The binder in this story covered a mostly helical patch on VapC, a bacterial ribonuclease. That surface mixes aromatic and aliphatic side chains with acidic residues, arginines and a few short stretches of loop.

The target sequence: MRLVDSCGWIEFFTNGPSADEYEAELSASPERIVVPTVVLHEVYKFLLRTAGEETALRCAGRMTSCRIVDLDAVIALEGADLAVRHKLAMADAIVLATASREGAELVTSDADLKGLPSVRFLPKK

The starting minibinder, 64 residues long: MKKKTKEEKRREKLERAKERLRKLMERIIDFLEENGGSDDEETKRKLEYKLDRFYVNAKIVANL

This is the structural model for those sequences.
Amino acid sequence: MRLVDSCGWIEFFTNGPSADEYEAELSASPERIVVPTVVLHEVYKFLLRTAGEETALRCAGRMTSCRIVDLDAVIALEGADLAVRHKLAMADAIVLATASREGAELVTSDADLKGLPSVRFLPKK
Amino acid sequence: MKKKTKEEKRREKLERAKERLRKLMERIIDFLEENGGSDDEETKRKLEYKLDRFYVNAKIVANL
Repeated sequence: MRLVDSCGWIEFFTNGPSADEYEAELSASPERIVVPTVVLHEVYKFLLRTAGEETALRCAGRMTSCRIVDLDAVIALEGADLAVRHKLAMADAIVLATASREGAELVTSDADLKGLPSVRFLPKK
Repeated sequence: MKKKTKEEKRREKLERAKERLRKLMERIIDFLEENGGSDDEETKRKLEYKLDRFYVNAKIVANL
């Protein structure tokens, strides 16, 4: 089980310098890719601004073919605990809590998450 | 030291985006040559993902 954060999905879709590395992470079976709804929201919003509604909906469709995980009360409380403990922004904490609940490895290039449990840091190119 | 104009910055961004698109097209062609005739689901998914990257990047270039 893998969880790619918003920046990783954006890097993949926009063909950024690390897009090949994130494509390799995302090429597993769709049911093994965890997509928190907060990640879906952030990626959709970014693409809506930069590439237009049709493109944003197409990419959201690709993401929703994966294992979508809603922000429920348990993830919300676990996320709040992680945010206080590790001084994380709300979205990062929700993403990390979601990865923990799903038994997923969080793949990220965000240095704020480097070294946390269940996080695999993918350096930017 | 000269200050770049807004138009010069946009043009540079556009040229970098075009070059990335050309490289991605080359990767797609190479992928097809290396994996031609493969019917496994992982190979199909990898191709679909490369095509998604190409489509999104092309739309971004069109909006610059």

Every structure and outcome here was computed, and no affinity was measured. The binder made most of its contacts through its second helix, with a few from the first. In each round, a script introduced mutations into the best design so far, which we'll call the reference. Mutations always refer to the binder, and target residues are labelled as such.

The model suggested that K46R, Y49F and R53D, the first round's mutations, left affinity far lower than before. No reliable bound structure emerged. All three sat on the second helix, where K46 had touched target S27 and Y49 had lain against target F12 and L26. R53 had formed salt bridges with target D20 and E23, so an aspartate there may have been repelled, though its effect wasn't isolated.

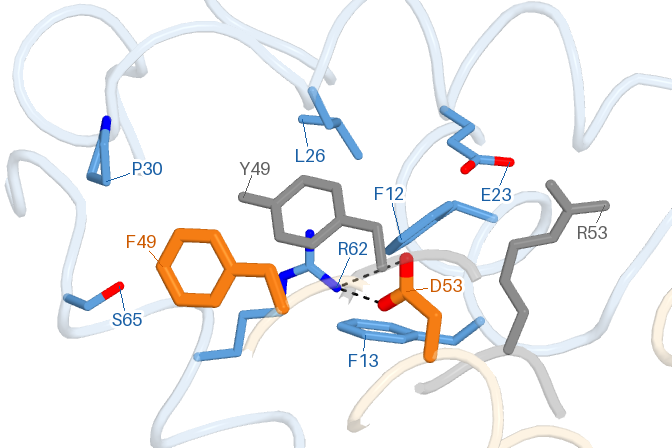
R53D and Y49F near target F12, E23 and L26, with old side chains in gray, new ones in orange and target residues in blue. Only one of the repeated predictions is pictured each time, with dashes for its possible hydrogen bonds; the text goes by what most predictions agree on, which may be fewer bonds.

Introduced into the same starting binder, Y49F and R53E were a major setback for predicted binding. Again the model could not place the binder with confidence. Glutamate would also bring negative charge toward target D20 and E23. But both rounds removed the hydroxyl of Y49, which had hydrogen-bonded to the backbone of target L26, so the blame couldn't be divided.

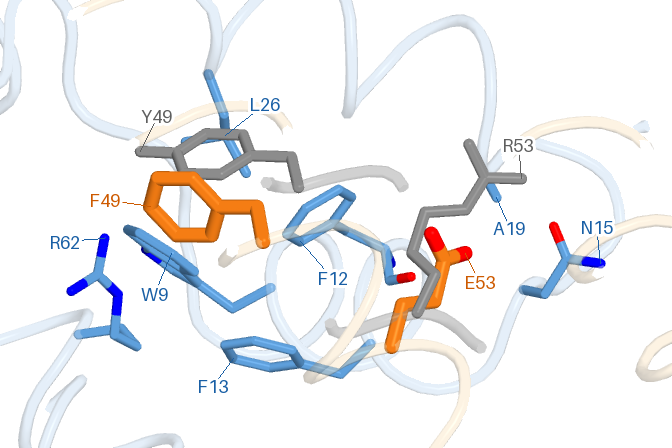
R53E and Y49F with target F12, N15, A19 and L26.

In the modelled complex, K23R with Y49L was a strongly affinity-enhancing change, and it became the reference. Position 23, on the first helix, made no lasting target contact before or after, which points toward position 49. Leucine kept tyrosine's contacts with target F12, L26, S27 and R62, while giving up target E23 and the hydrogen bond to target L26. The binder's R45 now bonded to that backbone instead. A compact hydrophobic side chain seemed to fit this spot better than a ring.

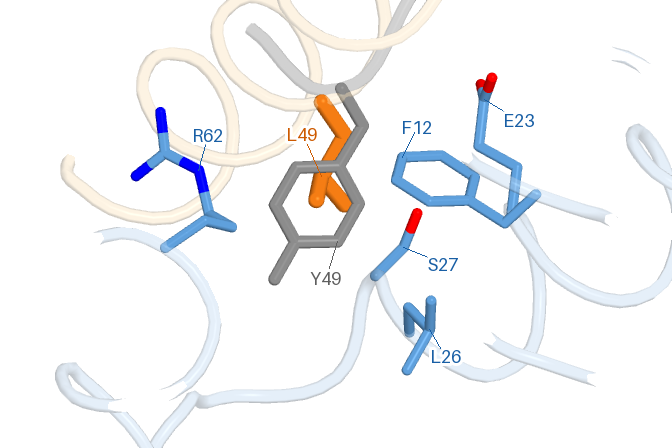
Y49L among target F12, E23, L26, S27 and R62.

Let's talk about R53Q. It helped predicted binding and was carried forward. Arginine's salt bridges to target D20 and E23 disappeared, but glutamine stayed against target F12 and hydrogen-bonded to its backbone. Elsewhere, the binder's V56 gained contact with target T14 and L47, and its R27 bonded to target N15. Exposed salt bridges compete with water, and a shorter, neutral side chain may have let the helix settle more snugly.

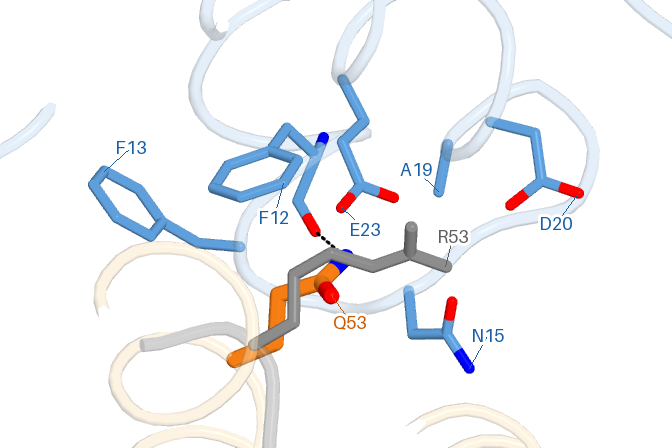
R53Q beside target F12, N15, D20 and E23.

The predicted effect of the next pair, L24F and L49Q, was that binding got much weaker. The model found no convincing complex. L24, on the first helix, had only grazed target N15, whereas L49 had rested on target F12, S27 and R62. A polar amide in that partly greasy site was the more obvious suspect, although L24F could have contributed.

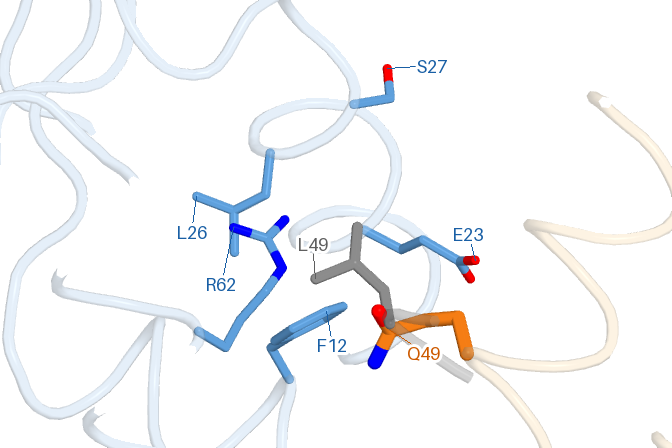
L49Q near target F12, L26, S27 and R62.

The model suggested that L24F with Y55T left affinity far below the reference. F24 did reach target N15, but position 55 traded its contact with target R58 for one with target T55. The neighboring binder residue V56 lost touch with target T14 and T55, and the binder's R27 lost its bond to target N15. The damage therefore spread beyond the mutated sites, and either change could have caused it.

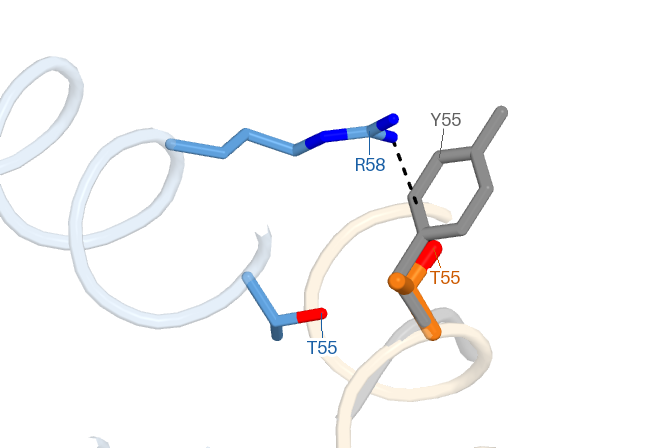
Y55T facing target T55 and R58.

Introduced together, R20K, R45W and E48L were an improvement for predicted binding, giving a new reference. On the second helix, tryptophan preserved arginine's hydrogen bonds to the backbone of target L26 and A28 and its contact with target P30, then spread onto target S27, R62, S65 and C66. L48 still leaned on target R62, without glutamate's salt bridge. On the first helix, position 20 lost its hydrogen bond to target N15. The broad indole ring was the most plausible source of the gain, but it was never tested alone.

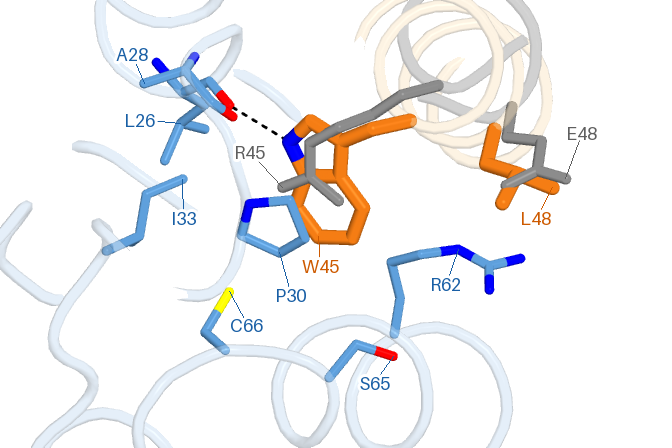
R45W and E48L with target L26, A28, P30, R62, S65 and C66.

For the binder in complex with the target, L49D was predicted to be a sharply affinity-reducing change. It left no dependable binding arrangement. Leucine had been nestled against target F12 and L26, and aspartate would have to shed water to sit beside those hydrophobic groups. As a single mutation, this was the cleanest evidence for what position 49 needed.

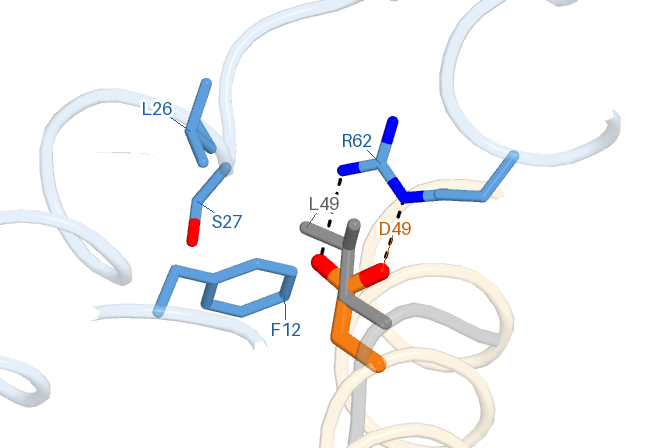
L49D next to target F12, L26, S27 and R62.

Next, let's talk about L24V and R27Y, both on the first helix. They badly hurt predicted binding. Valine maintained the contact with target N15, but tyrosine gave up arginine's salt bridge to target D20 and merely brushed target E23. New contacts from the binder's K50 to target E23 and its K59 to target A51 didn't compensate. The lost charge pair was a reasonable explanation, though valine's weaker preference for helices may also have mattered.

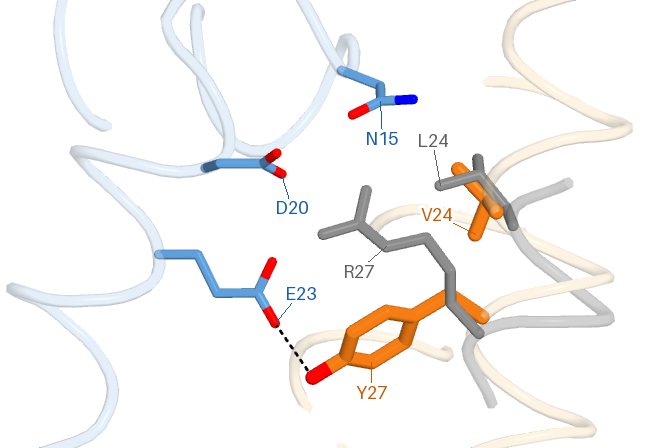
R27Y and L24V near target N15, D20 and E23.

The expected effect of L48F with Q53R was that modelled binding got weaker. Phenylalanine lay against target R62, as leucine had. The returning arginine recovered its salt bridges with target D20 and E23 but lost glutamine's bond to the backbone of target F12. This agreed with the earlier R53Q result, and was a reminder that adding salt bridges need not improve an interface.

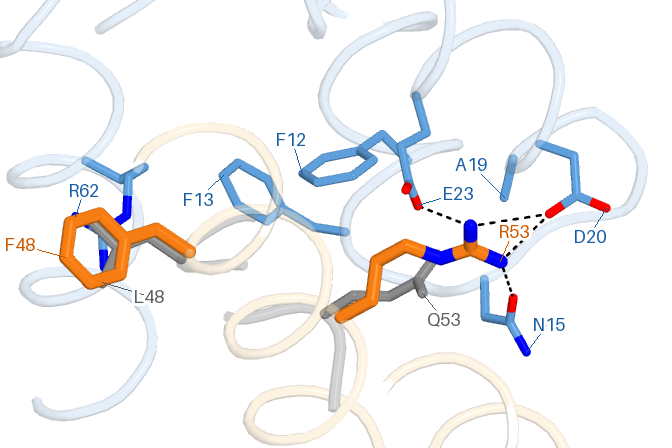
Q53R and L48F with target F12, D20, E23 and R62.

The model suggested that L48V, L49A and V56T left affinity much lower than before. It offered no trustworthy placement for the binder. The original side chains had covered target R62 from position 48, target F12 and L26 from 49, and target F13 and T55 from 56. Shrinking the leucines and making the valine polar probably stripped away too much hydrophobic contact at once.

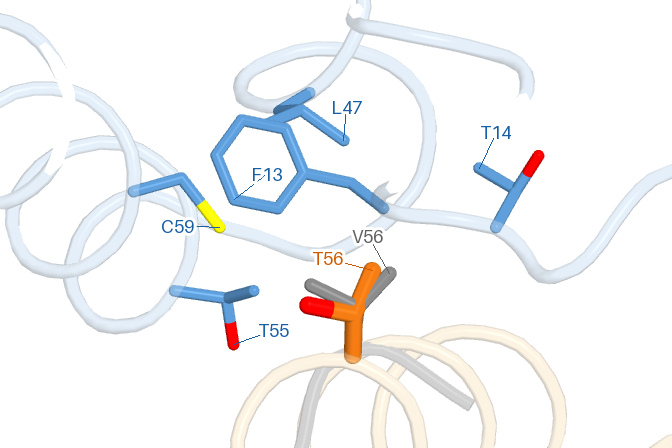
V56T near target F13, T14, L47 and T55.

Introduced farther along the second helix, Y55V and K59Q were an improvement for modelled binding, and both joined the reference. Valine touched target T55 and R58 just as tyrosine had, while glutamine settled against target A51, which lysine had only skimmed. Such small contact differences didn't fully explain the gain. Since the similarly sized threonine had appeared at position 55 in a much poorer design, smaller size alone was no guarantee.

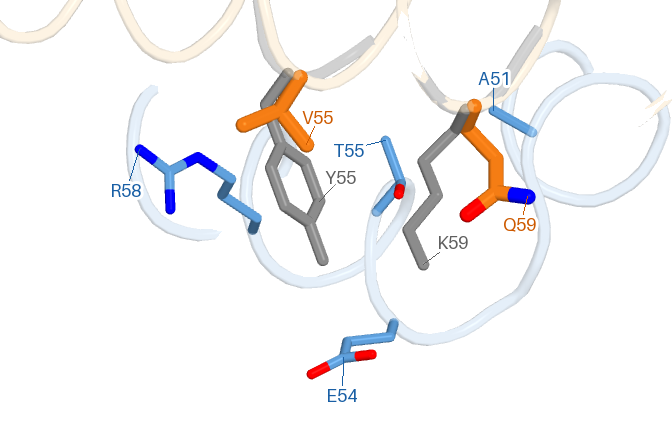
Y55V and K59Q facing target A51, T55 and R58.

In the computed complex, the combination of M25G, D39M and L48E was roughly affinity-neutral, so the reference stood. Position 25 in the first helix and position 39 in the connecting loop had no persistent target contacts in either form. Glutamate at 48 stayed against target R62 and restored the salt bridge, with no evident net benefit.

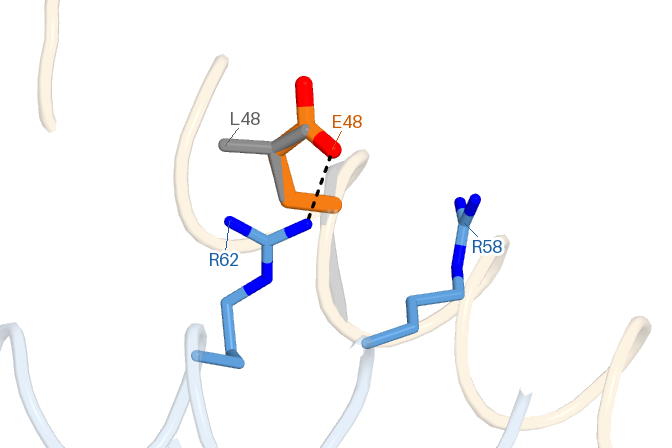
L48E beside target R58 and R62.

Now for E42D and T43V, near the start of the second helix. They didn't appreciably change predicted binding and weren't kept. Aspartate replaced a glancing contact with target S27 by a hydrogen bond to target S29, while position 43 stayed clear of the target. A hydrogen bond at the rim may be worth little more than the bonds to water it replaces.

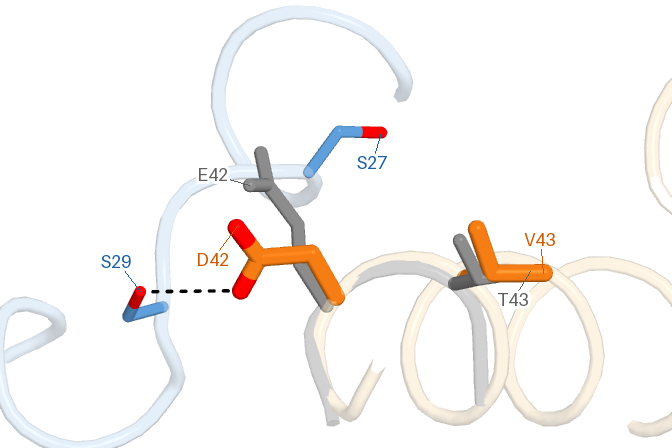
E42D and T43V near target S27 and S29.

The predicted effect of L48E with L51I was that binding got neither stronger nor weaker, and the reference stayed put. Glutamate again paired with target R62, and isoleucine, like leucine, scarcely reached target R58. Arginine offers both a charged tip and a hydrocarbon stem, which may be why glutamate and leucine served about equally at position 48.

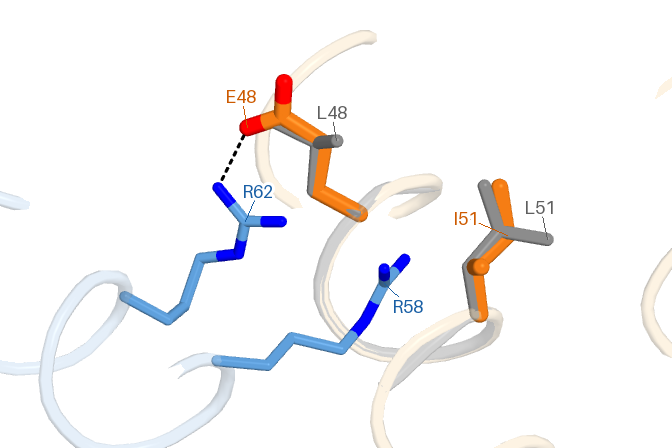
L48E and L51I alongside target R58 and R62.

The model suggested that L48M, L49W and N57H left affinity far lower than before. Methionine remained on target R62, and tryptophan extended beyond target F12 and L26 to W9, F13, R62 and M63. However, histidine lost asparagine's hydrogen bond to the backbone of target F13, and the binder's D52 and V55 both let go of target R58. The bulky ring may have gained its contacts by displacing the rest of the helix, though N57H could share responsibility.

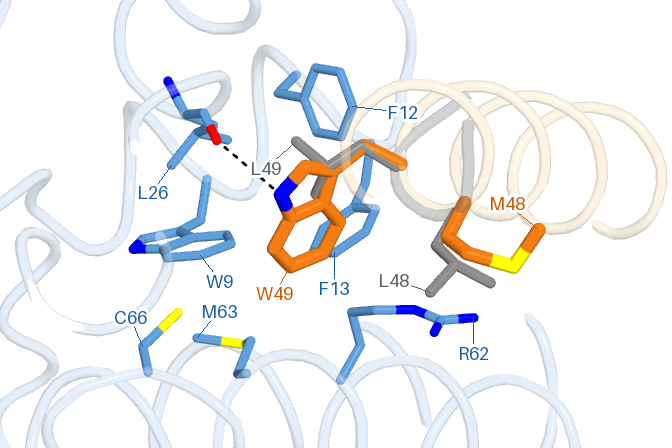
L49W and L48M among target W9, F12, F13, L26, R62 and M63.

Introduced into the reference, K46S, D52S and Q53L were a large setback for predicted binding. Serine at 46 hardly reached target S27, and serine at 52 lost aspartate's salt bridges to target R58 and R62. Leucine at 53 touched target F12, F13 and N15, but its side chain could not make glutamine's hydrogen bond. Losing these polar anchors probably outweighed the added hydrophobic contact.

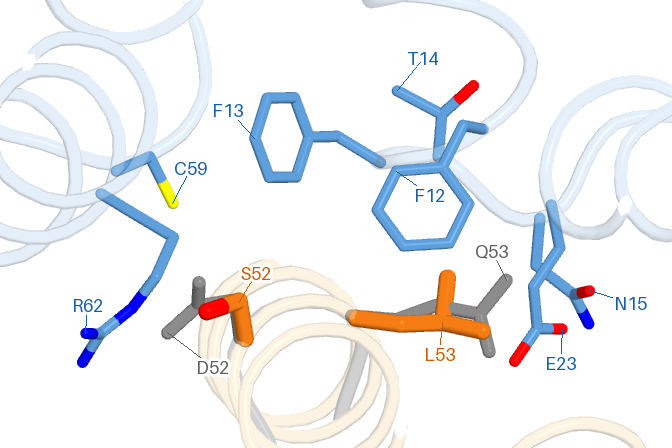
Q53L and D52S with target F12, F13, N15 and R62.

The best design overall was the reference from round twelve, carrying R20K, K23R, R45W, E48L, Y49L, R53Q, Y55V and K59Q. Its interface was modelled with confidence, and it was predicted to bind far better than the starting binder.

The final sequence: MKKKTKEEKRREKLERAKEKLRRLMERIIDFLEENGGSDDEETKWKLLLKLDQFVVNAQIVANL

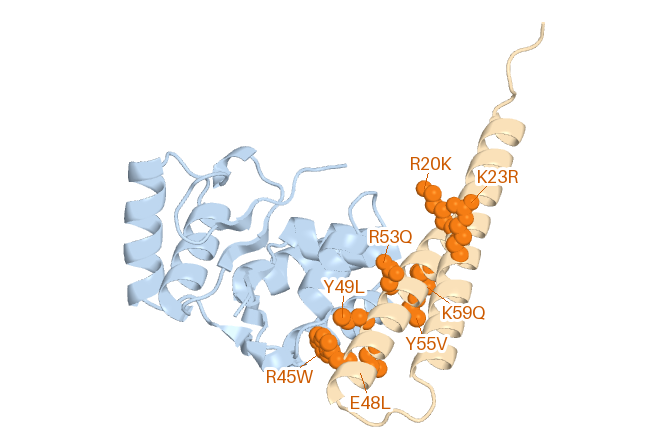
The final complex, with the target in pale blue, the binder in pale orange and side chains that differ from the start as orange spheres.

So what did this target want? The predictions favored a helix with a medium-sized hydrophobic side chain at binder position 49, against target F12 and L26, and a neutral hydrogen-bonding one, glutamine, at 53. These had the firmest support. Evidence from combined mutations also favored tryptophan at 45 over target P30 and its neighbors, valines at 55 and 56, glutamine at 59, and asparagine at 57 for the backbone of target F13. The best designs kept charge pairs from the binder's D52 to target R58 and R62, and from its R27 to target D20, while position 48 accepted leucine or glutamate.

The clearest thing to avoid was an acidic residue at 49. Designs with polar, tiny or very bulky residues there also fared poorly in the predictions, as did those with acids or leucine at 53 or replacements for L24, though always alongside other mutations.